A binder for this site on trigger factor from Paracoccaceae has to suit two kinds of chemistry at once. Aromatic side chains offer greasy surface to bury, but they lie among arginines, a lysine and acidic groups, which are costly to remove from water without a polar partner. Much of the site is β-strand, so backbone hydrogen bonds are also on offer.

The target sequence: MPELADFEGAWRIERIVRNAIGEDATFAGAARFVREGDVLRLTEAGQMRIGAQSFHAERQYLWQQDGGLIRLNFDDGRFFHAFDPAAPAPQAHHDCAPDLYRVGYDFSHWPDWRAEWHVTGPRKDYRMCSSYFRDAA

The starting nanobody: QVQLVESGGALVQPGGSLRLSCAASGFTVKNHVVRWYRQAPGKEREWVAGMDDLGIEKSYEDSVKGRFTISRDDARNTVYLQMNSLKPEDTAVYYCNVEADKQYWGQGTQVTVSS

Predicted starting complex, target first:
């Protein structure tokens, strides 16, 4: 089971979005966890594809150890969710009414790992699977 | 009454910077997808930058990547586009767009980059 420090460094990321209401998407790029005191800043950047269109996309999170949990905040410090990396199938959610963001993590093939989101709401119904691979280069 | 009002467009020299603002009234931009578009004379309106509903994912058209930054201030109900290292090809009318129960558009603000 990984601890916060085990995430530090560079990762290759692949993401697939399967959308029940809107368009599917794919994303390929790099993820990097950089130590900032007690926090790891996760930056993800790469190319998103929706149909024939391709464009640059990026996102950031702040990860920190919170007892036995790993806590994620948005880059402005607002709480996002927390998960137990030691659980067999770590799960969490983030309520952003009227929408619900549910996530499951899979660390069983460490150092490769995945996060799978299911996002539901009045105008949303999509699943997003992000796969992270340790980047040797 | 729902309105989006862009401001901050100006005449600037190449290499200069501008910050565009898009103030919303009659609804809130929080938890909505926000975008900037631009339209140069004689061309189709084109997407420039976007931000997802949570404000996490920011996306950019390739020609502005690294030069432009989209942001949102929920307390001021305002969307911004910071434009750095401006080039003559950035000359256009810039439009703010918010996707909520329907698409909302501003009237646009003129940016001119000329030596």
């Amino acid at each position: 089971m990984p601890e916060l420090a085990d995430f530090e460094g560079a990762w290759r990321i692949e993401r697939i979005v399967r959308n029940a209401i809107g368009e599917d998407a794919t994303f390929a790029g790099a993820a990097r966890f950089v130590r900032e005191g007690d926090v790891l800043r996760l930056t993800e950047a790469g190319q998103m594809r929706i149909g024939a269109q391709s464009f640059h996309a990026e996102r950031q999170y702040l990860w920190q150890q919170d007892g036995g949990l790993i806590r994620l905040n948005f880059d402005d410090g607002r709480f996002f969710h927390a998960f137990d990396p030691a659980a067999p199938a770590p799960q969490a959610h983030h309520d952003c009414a009227p929408d619900l963001y549910r996530v499951g993590y899979d660390f069983s093939h460490w150092p490769d790992w995945r996060a799978e989101w299911h996002v539901t709401g009045p105008r949303k119904d999509y699943r997003m699977c992000s796969s992270y691979f340790r980047d040797a280069a | 009454q729902v309105q989006l009002v862009e401001s901050g467009g100006a005449l600037v020299q190449p290499g200069g910077s501008l910050r565009l603002s898009c103030a919303a009234s009659g609804f809130t931009v929080k938890n909505h997808v926000v975008r900037w578009y631009r339209q140069a004379p004689g061309k189709e309106r084109e997407w420039v930058a976007g931000m997802d509903d949570l404000g996490i994912e920011k996306s950019y058209e390739d020609s502005v990547k690294g030069r432009f930054t989209i942001s949102r201030d929920d307390a001021r109900n305002t969307v911004y586009l910071q434009m750095n290292s401006l080039k003559p090809e950035d000359t256009a009318v810039y439009y703010c767009n918010v996707e909520a129960d329907k698409q909302y558009w501003g009237q646009g603000t003129q940016v001119t980059v000329s030596s």

All structures and binding changes here are computed rather than measured, reflecting how a structure prediction model rates each variant's interface. Numbering is sequential along each chain and follows no antibody scheme.

The nanobody starts out touching the target mainly through CDR2. Its L54 and I56 lie against an aromatic patch, its D53 and E57 form salt bridges with target K124 and R59, and its K58 and Y60 pair backbone to backbone with target E58 and H56. Each round makes one or more swaps in the template, the best design so far.

## Round 1: I56Y/E57R/K58E

The CDR2 swaps I56Y/E57R/K58E are predicted to weaken binding greatly. In the template, I56 rests on target R59, Y61, F74 and F80, while E57 pairs with that same arginine. The variant cannot be placed reliably, so its contacts are unknown. Setting one arginine against another is a plausible cost, but the three swaps cannot be separated.

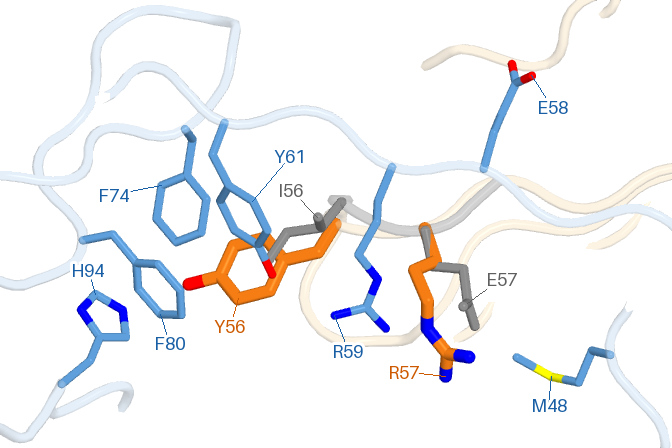
I56Y and E57R are laid onto the earlier pose near target R59, Y61, F74 and F80, with old side chains gray, new ones orange and target residues blue. Each close-up shows one of several predicted models, with close polar atoms joined by dashes; some don't hold up in repeat predictions, and the text doesn't count them.

## Round 2: D52W/K58N/D101G

With D52W/K58N/D101G, predicted affinity falls steeply. Binder D52 in CDR2 and D101 in CDR3 only graze target R59 and R123, respectively, and binder K58 bonds through its backbone, as asparagine also could. No dependable pose emerges. The bulky tryptophan may crowd the interface, though the old contacts do not explain the loss.

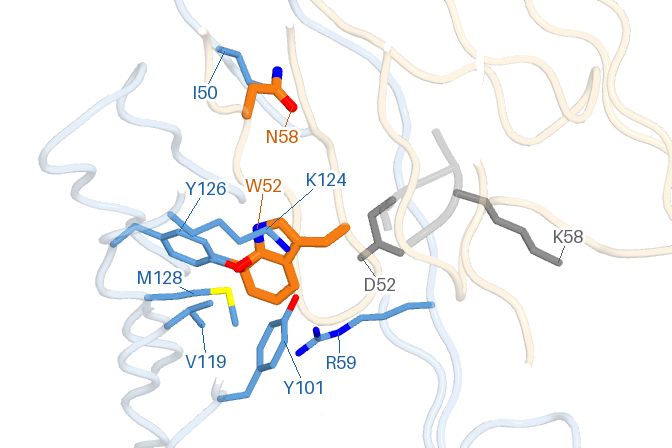
D52W and K58N are shown with target R59, Y101, K124 and Y126.

## Round 3: I56S/S59D

The calculation disfavors I56S/S59D. The small serine hydrogen-bonds to target Y61 but no longer reaches R59 or F80, and the aspartate keeps target A57 while losing F55. Binder E57 also loses its salt bridge. New hydrogen bonds from binder N31 and D53 apparently do not make up the difference.

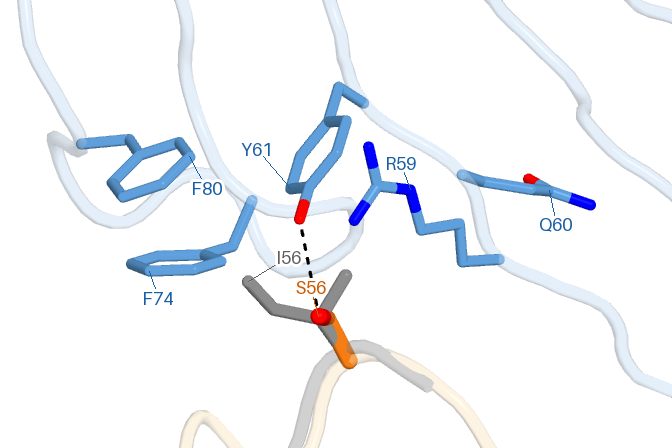
I56S is shown among target R59, Y61, F74 and F80.

## Round 4: I56Y

On its own, I56Y is predicted to impair binding. The tyrosine keeps target F74 and hydrogen-bonds to D76, but leaves R59, Y61 and F80. Binder E57 switches its salt bridge from target R59 to R15. The large, rigid ring seems to fit poorly where isoleucine sits.

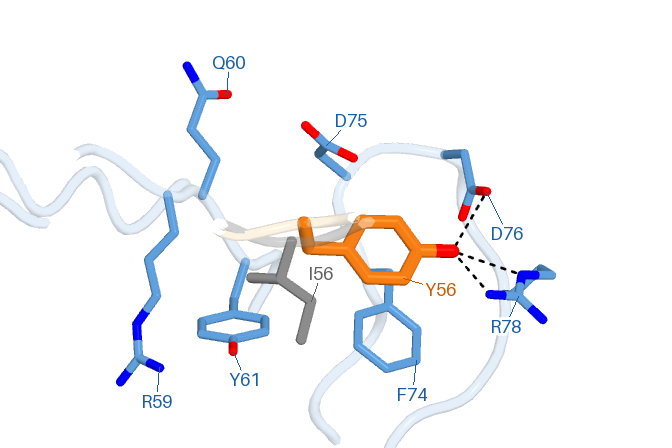
I56Y appears with target R59, Y61, F74 and D76.

## Round 5: H32K/V33P

The CDR1 pair H32K/V33P is predicted to strengthen binding, and this variant becomes the template. Neither position holds a steady target contact before or after, so contacts do not explain the gain. Proline restricts the backbone and might steady the loop, but the lysine could equally be responsible.

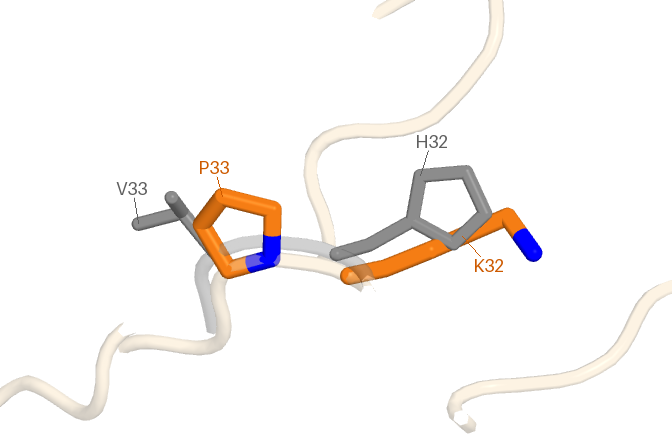
H32K and V33P are shown with no target residue near enough to draw.

## Round 6: I56K/E57Q

By the model, I56K/E57Q is far less likely to bind. In the new template, I56 touches target Y61 and F74, and E57 still pairs with target R59. The variant has no trustworthy pose. Glutamine cannot form that salt bridge, and adding a lysine as the acid disappears may leave too much positive charge near the target's arginine.

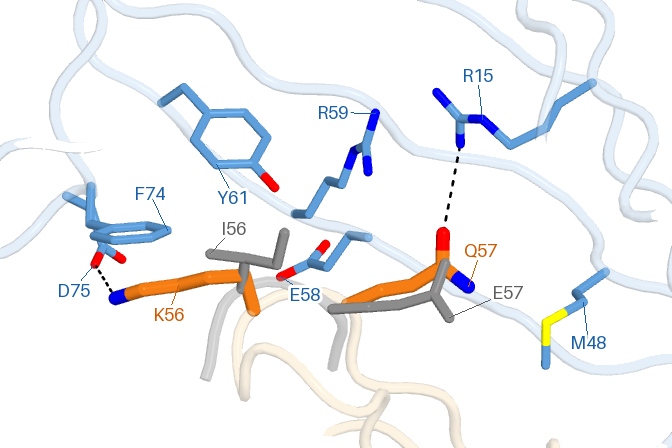
I56K and E57Q are drawn with target R15, R59, Y61 and F74.

## Round 7: N31F/D53K

Predicted affinity drops sharply with N31F/D53K. Binder N31 in CDR1 lies against target C96, while binder D53 bonds to target Y101 and K124. A lysine might suit the target's nearby D99, but it also turns a salt bridge into a likely repulsion. With no reliable pose, the phenylalanine's share is unknown.

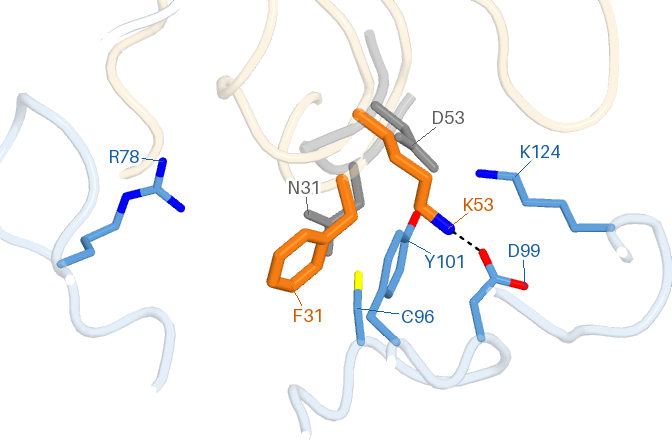
D53K and N31F appear with target C96, D99, Y101 and K124.

## Round 8: E57P/S59K/E99I

E57P/S59K/E99I is strongly disfavored by the calculation, which finds no convincing pose. Proline removes the acid facing target R59 and may distort the paired strand, while lysine brings charge to the nonpolar target residues F55 and A57. Binder E99 in CDR3 only brushes target R123, making it a less obvious cause.

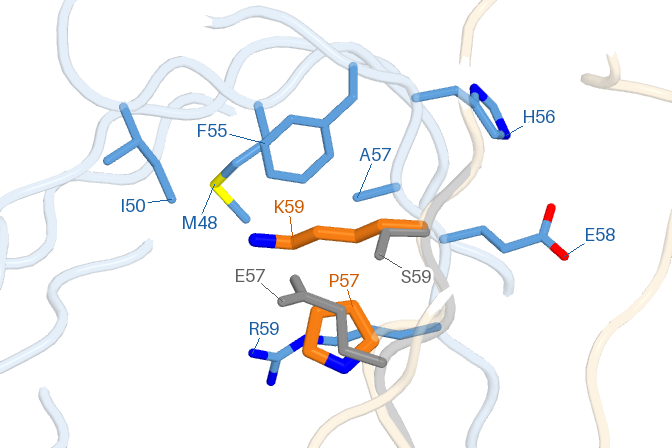
S59K and E57P are laid onto the earlier pose beside target F55, A57 and R59.

## Round 9: K58R/A100G

K58R/A100G is predicted to impair binding severely. The arginine keeps the backbone bond to target E58 and adds a salt bridge to D75, while binder position 100 in CDR3 has no lasting contact in either form. These contacts do not account for the loss. Glycine may loosen CDR3, and in any case an extra salt bridge does not guarantee a better design.

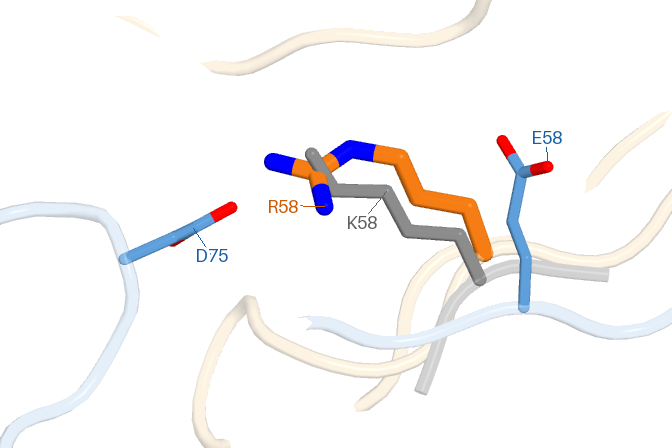
K58R is shown with target E58 and D75.

## Round 10: L54A/I56Y/S59L

Predicted affinity falls with L54A/I56Y/S59L. Alanine gives up leucine's packing against target C96 and Y101, making a backbone hydrogen bond to R78 instead. The tyrosine reaches target F80, Y101 and H94 but leaves Y61, and binder L59 touches the same residues as the serine. Binder D53 loses its bond to target Y101. The added ring contacts may not repay the packing surrendered.

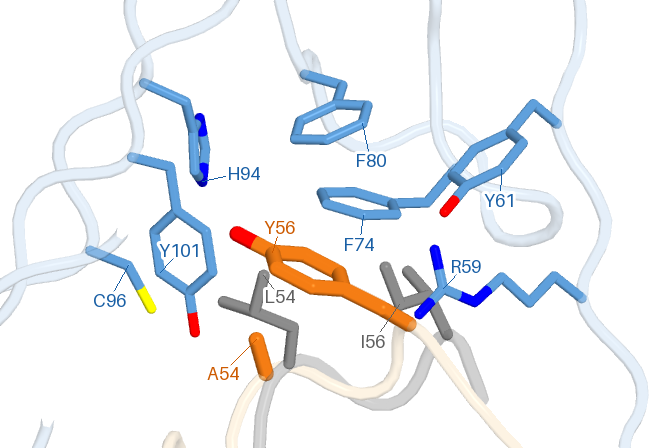
I56Y and L54A are drawn among target Y61, F74, F80, H94, C96 and Y101.

## Round 11: I56M

The single swap I56M is predicted to improve binding and joins H32K/V33P in the template. Methionine keeps target Y61 and F74 and extends to F80 and Y101. Its flexible, nonpolar chain probably adapts well to these rings. The gain comes even though binder N31 leaves target C96 and binder D53 loses its hydrogen bond to target Y101.

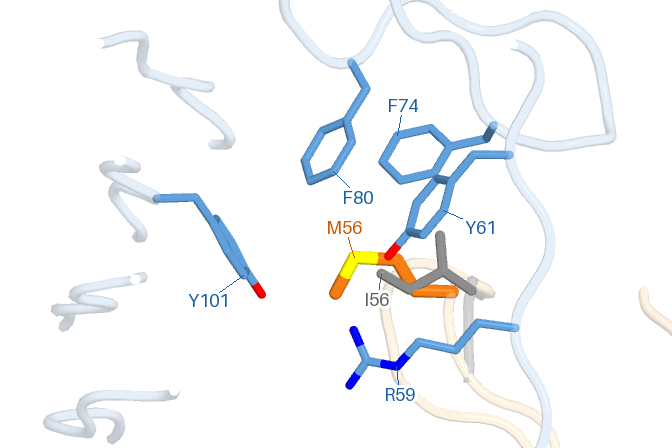
I56M is shown with target Y61, F74, F80 and Y101.

## Round 12: D53E/M56Y/K58N

D53E/M56Y/K58N makes the nanobody much less likely to bind, by the model, and leaves its pose uncertain. Tyrosine replaces the methionine that touches four target rings, and round 4 makes it a suspect. The longer acid may also misalign with target K124, while the asparagine's effect on backbone pairing is unknown.

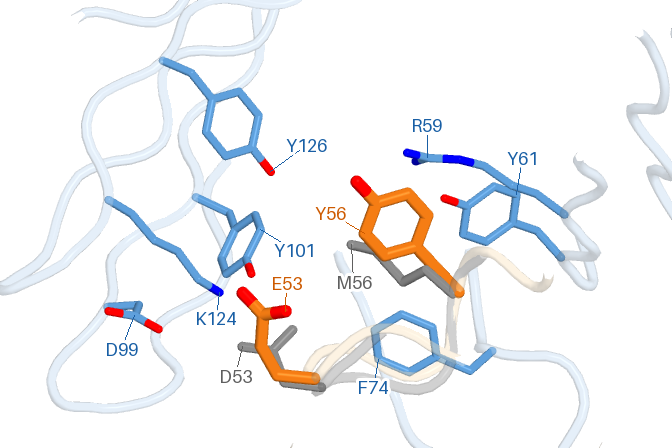
M56Y and D53E are laid onto the earlier pose near target Y61, F74, D99 and K124.

## Round 13: L54M/S59D

A large fall in predicted affinity follows L54M/S59D. In the template, L54 lies on target C96 and Y101, and S59 on target F55 and A57. The variant gives no dependable contacts to compare. As in round 3, aspartate may be costly against nonpolar surface, although the methionine could contribute too.

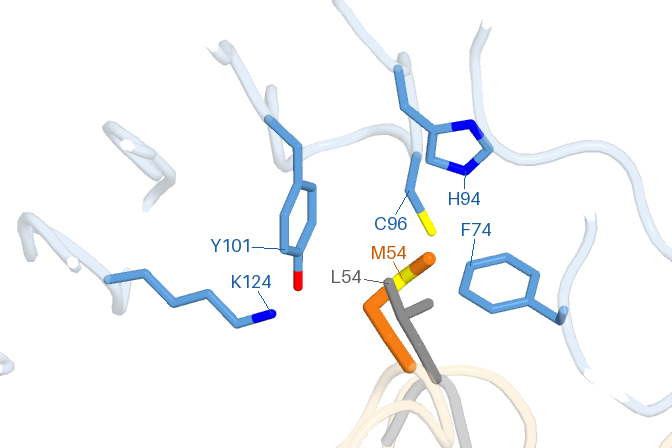
L54M appears with target F74, H94, C96 and Y101.

## Round 14: M56L/S59F/A100T

Predicted affinity rises with M56L/S59F/A100T, and all three swaps enter the template. Phenylalanine keeps target F55 and A57 and adds M48. Leucine holds target Y61 and F74, trading F80 and Y101 for R59, while threonine, like alanine, only skims target R123. Binder K58 gains a salt bridge to target D75, and binder Y60 settles against target H56. Burying more nonpolar surface under the phenylalanine is a reasonable explanation, but no variant isolates it.

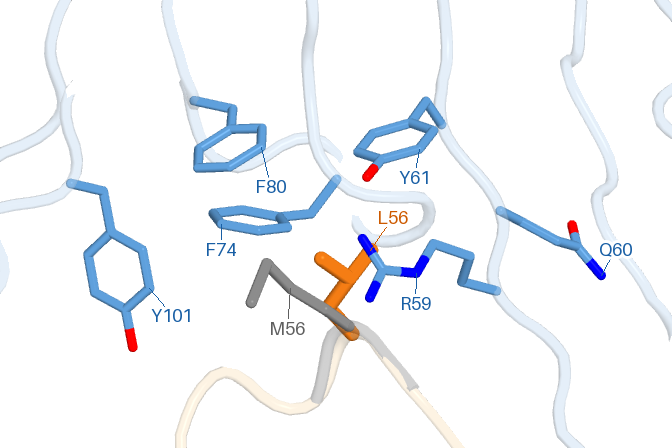
M56L is drawn among target R59, Y61, F74, F80 and Y101.

## Round 15: E57P/F59L/D101A

E57P/F59L/D101A is predicted to weaken binding markedly. Proline lies against the target strand but forfeits glutamate's salt bridges to target R15 and R59, and binder L56 slips off target R59 and Y61. Binder positions 59 and 101 keep their partners, which points to the proline as the likeliest cause.

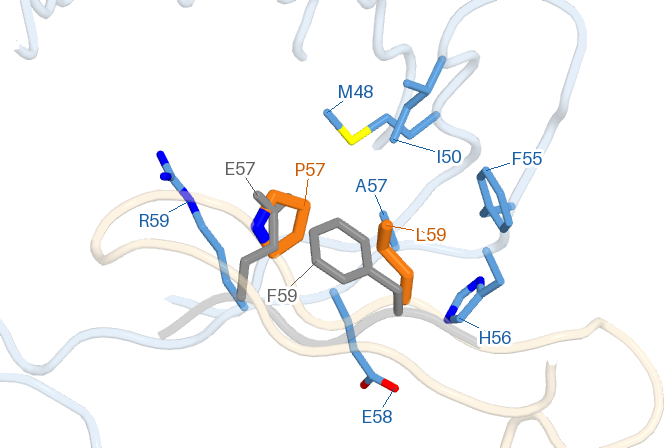
E57P and F59L are shown with target M48, F55, A57 and R59.

## Round 16: L56R/E57D

L56R/E57D leaves predicted affinity about the same, so the template stays. Aspartate retains the salt bridge to target R59 but loses R15. The new arginine keeps leucine's packing partners and hydrogen-bonds to target Y61, while bringing its charge close to R59. Its long hydrocarbon stem may stand in for leucine, with polar gains and losses roughly cancelling.

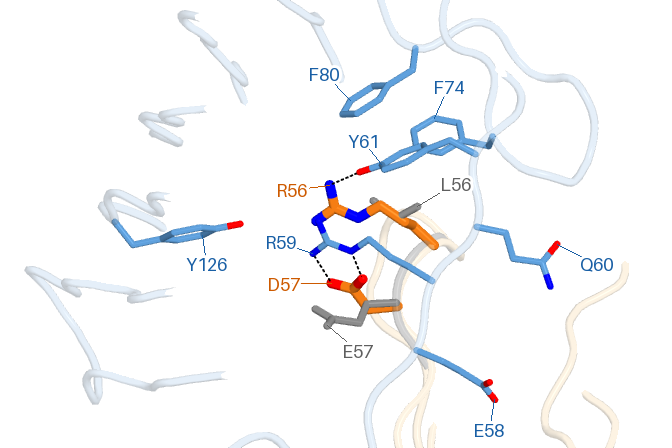
L56R and E57D appear with target R59, Y61, F74 and F80.

## What the predictions favor

The best design is that of round 14, carrying H32K/V33P/I56L/S59F/A100T. It is predicted to bind far better than the start, and its interface is modelled with confidence.

Its sequence: QVQLVESGGALVQPGGSLRLSCAASGFTVKNKPVRWYRQAPGKEREWVAGMDDLGLEKFYEDSVKGRFTISRDDARNTVYLQMNSLKPEDTAVYYCNVETDKQYWGQGTQVTVSS

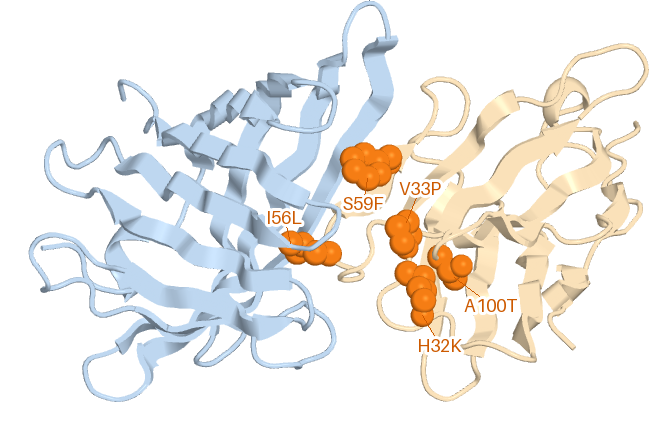
The whole final complex shows the target in pale blue and the binder in pale orange, with side chains that differ from the start as orange spheres.

The predictions favor a binder whose CDR2 and adjoining framework pair with the target strand, through the backbone at binder positions 58 and 60, while side chains cover the neighboring nonpolar surface. The favored designs have leucine at 54, methionine or leucine at 56 against target Y61 and F74, and, in the best case, phenylalanine at 59 against target M48 and F55. Arginine at 56 is tolerated alongside E57D. The CDR1 pair K32/P33 helps without steady contact.

The calculations also favor acids at binder positions 53 and 57, facing target K124 and R59. Every variant that removes either acid fares much worse, though always in the company of other swaps. The clearest thing to avoid is tyrosine at binder position 56, which is disfavored even alone. On the weaker evidence of combined swaps, the predictions also argue against proline or positive charge at 57, replacing the lysine at 58, and a charged side chain at 59.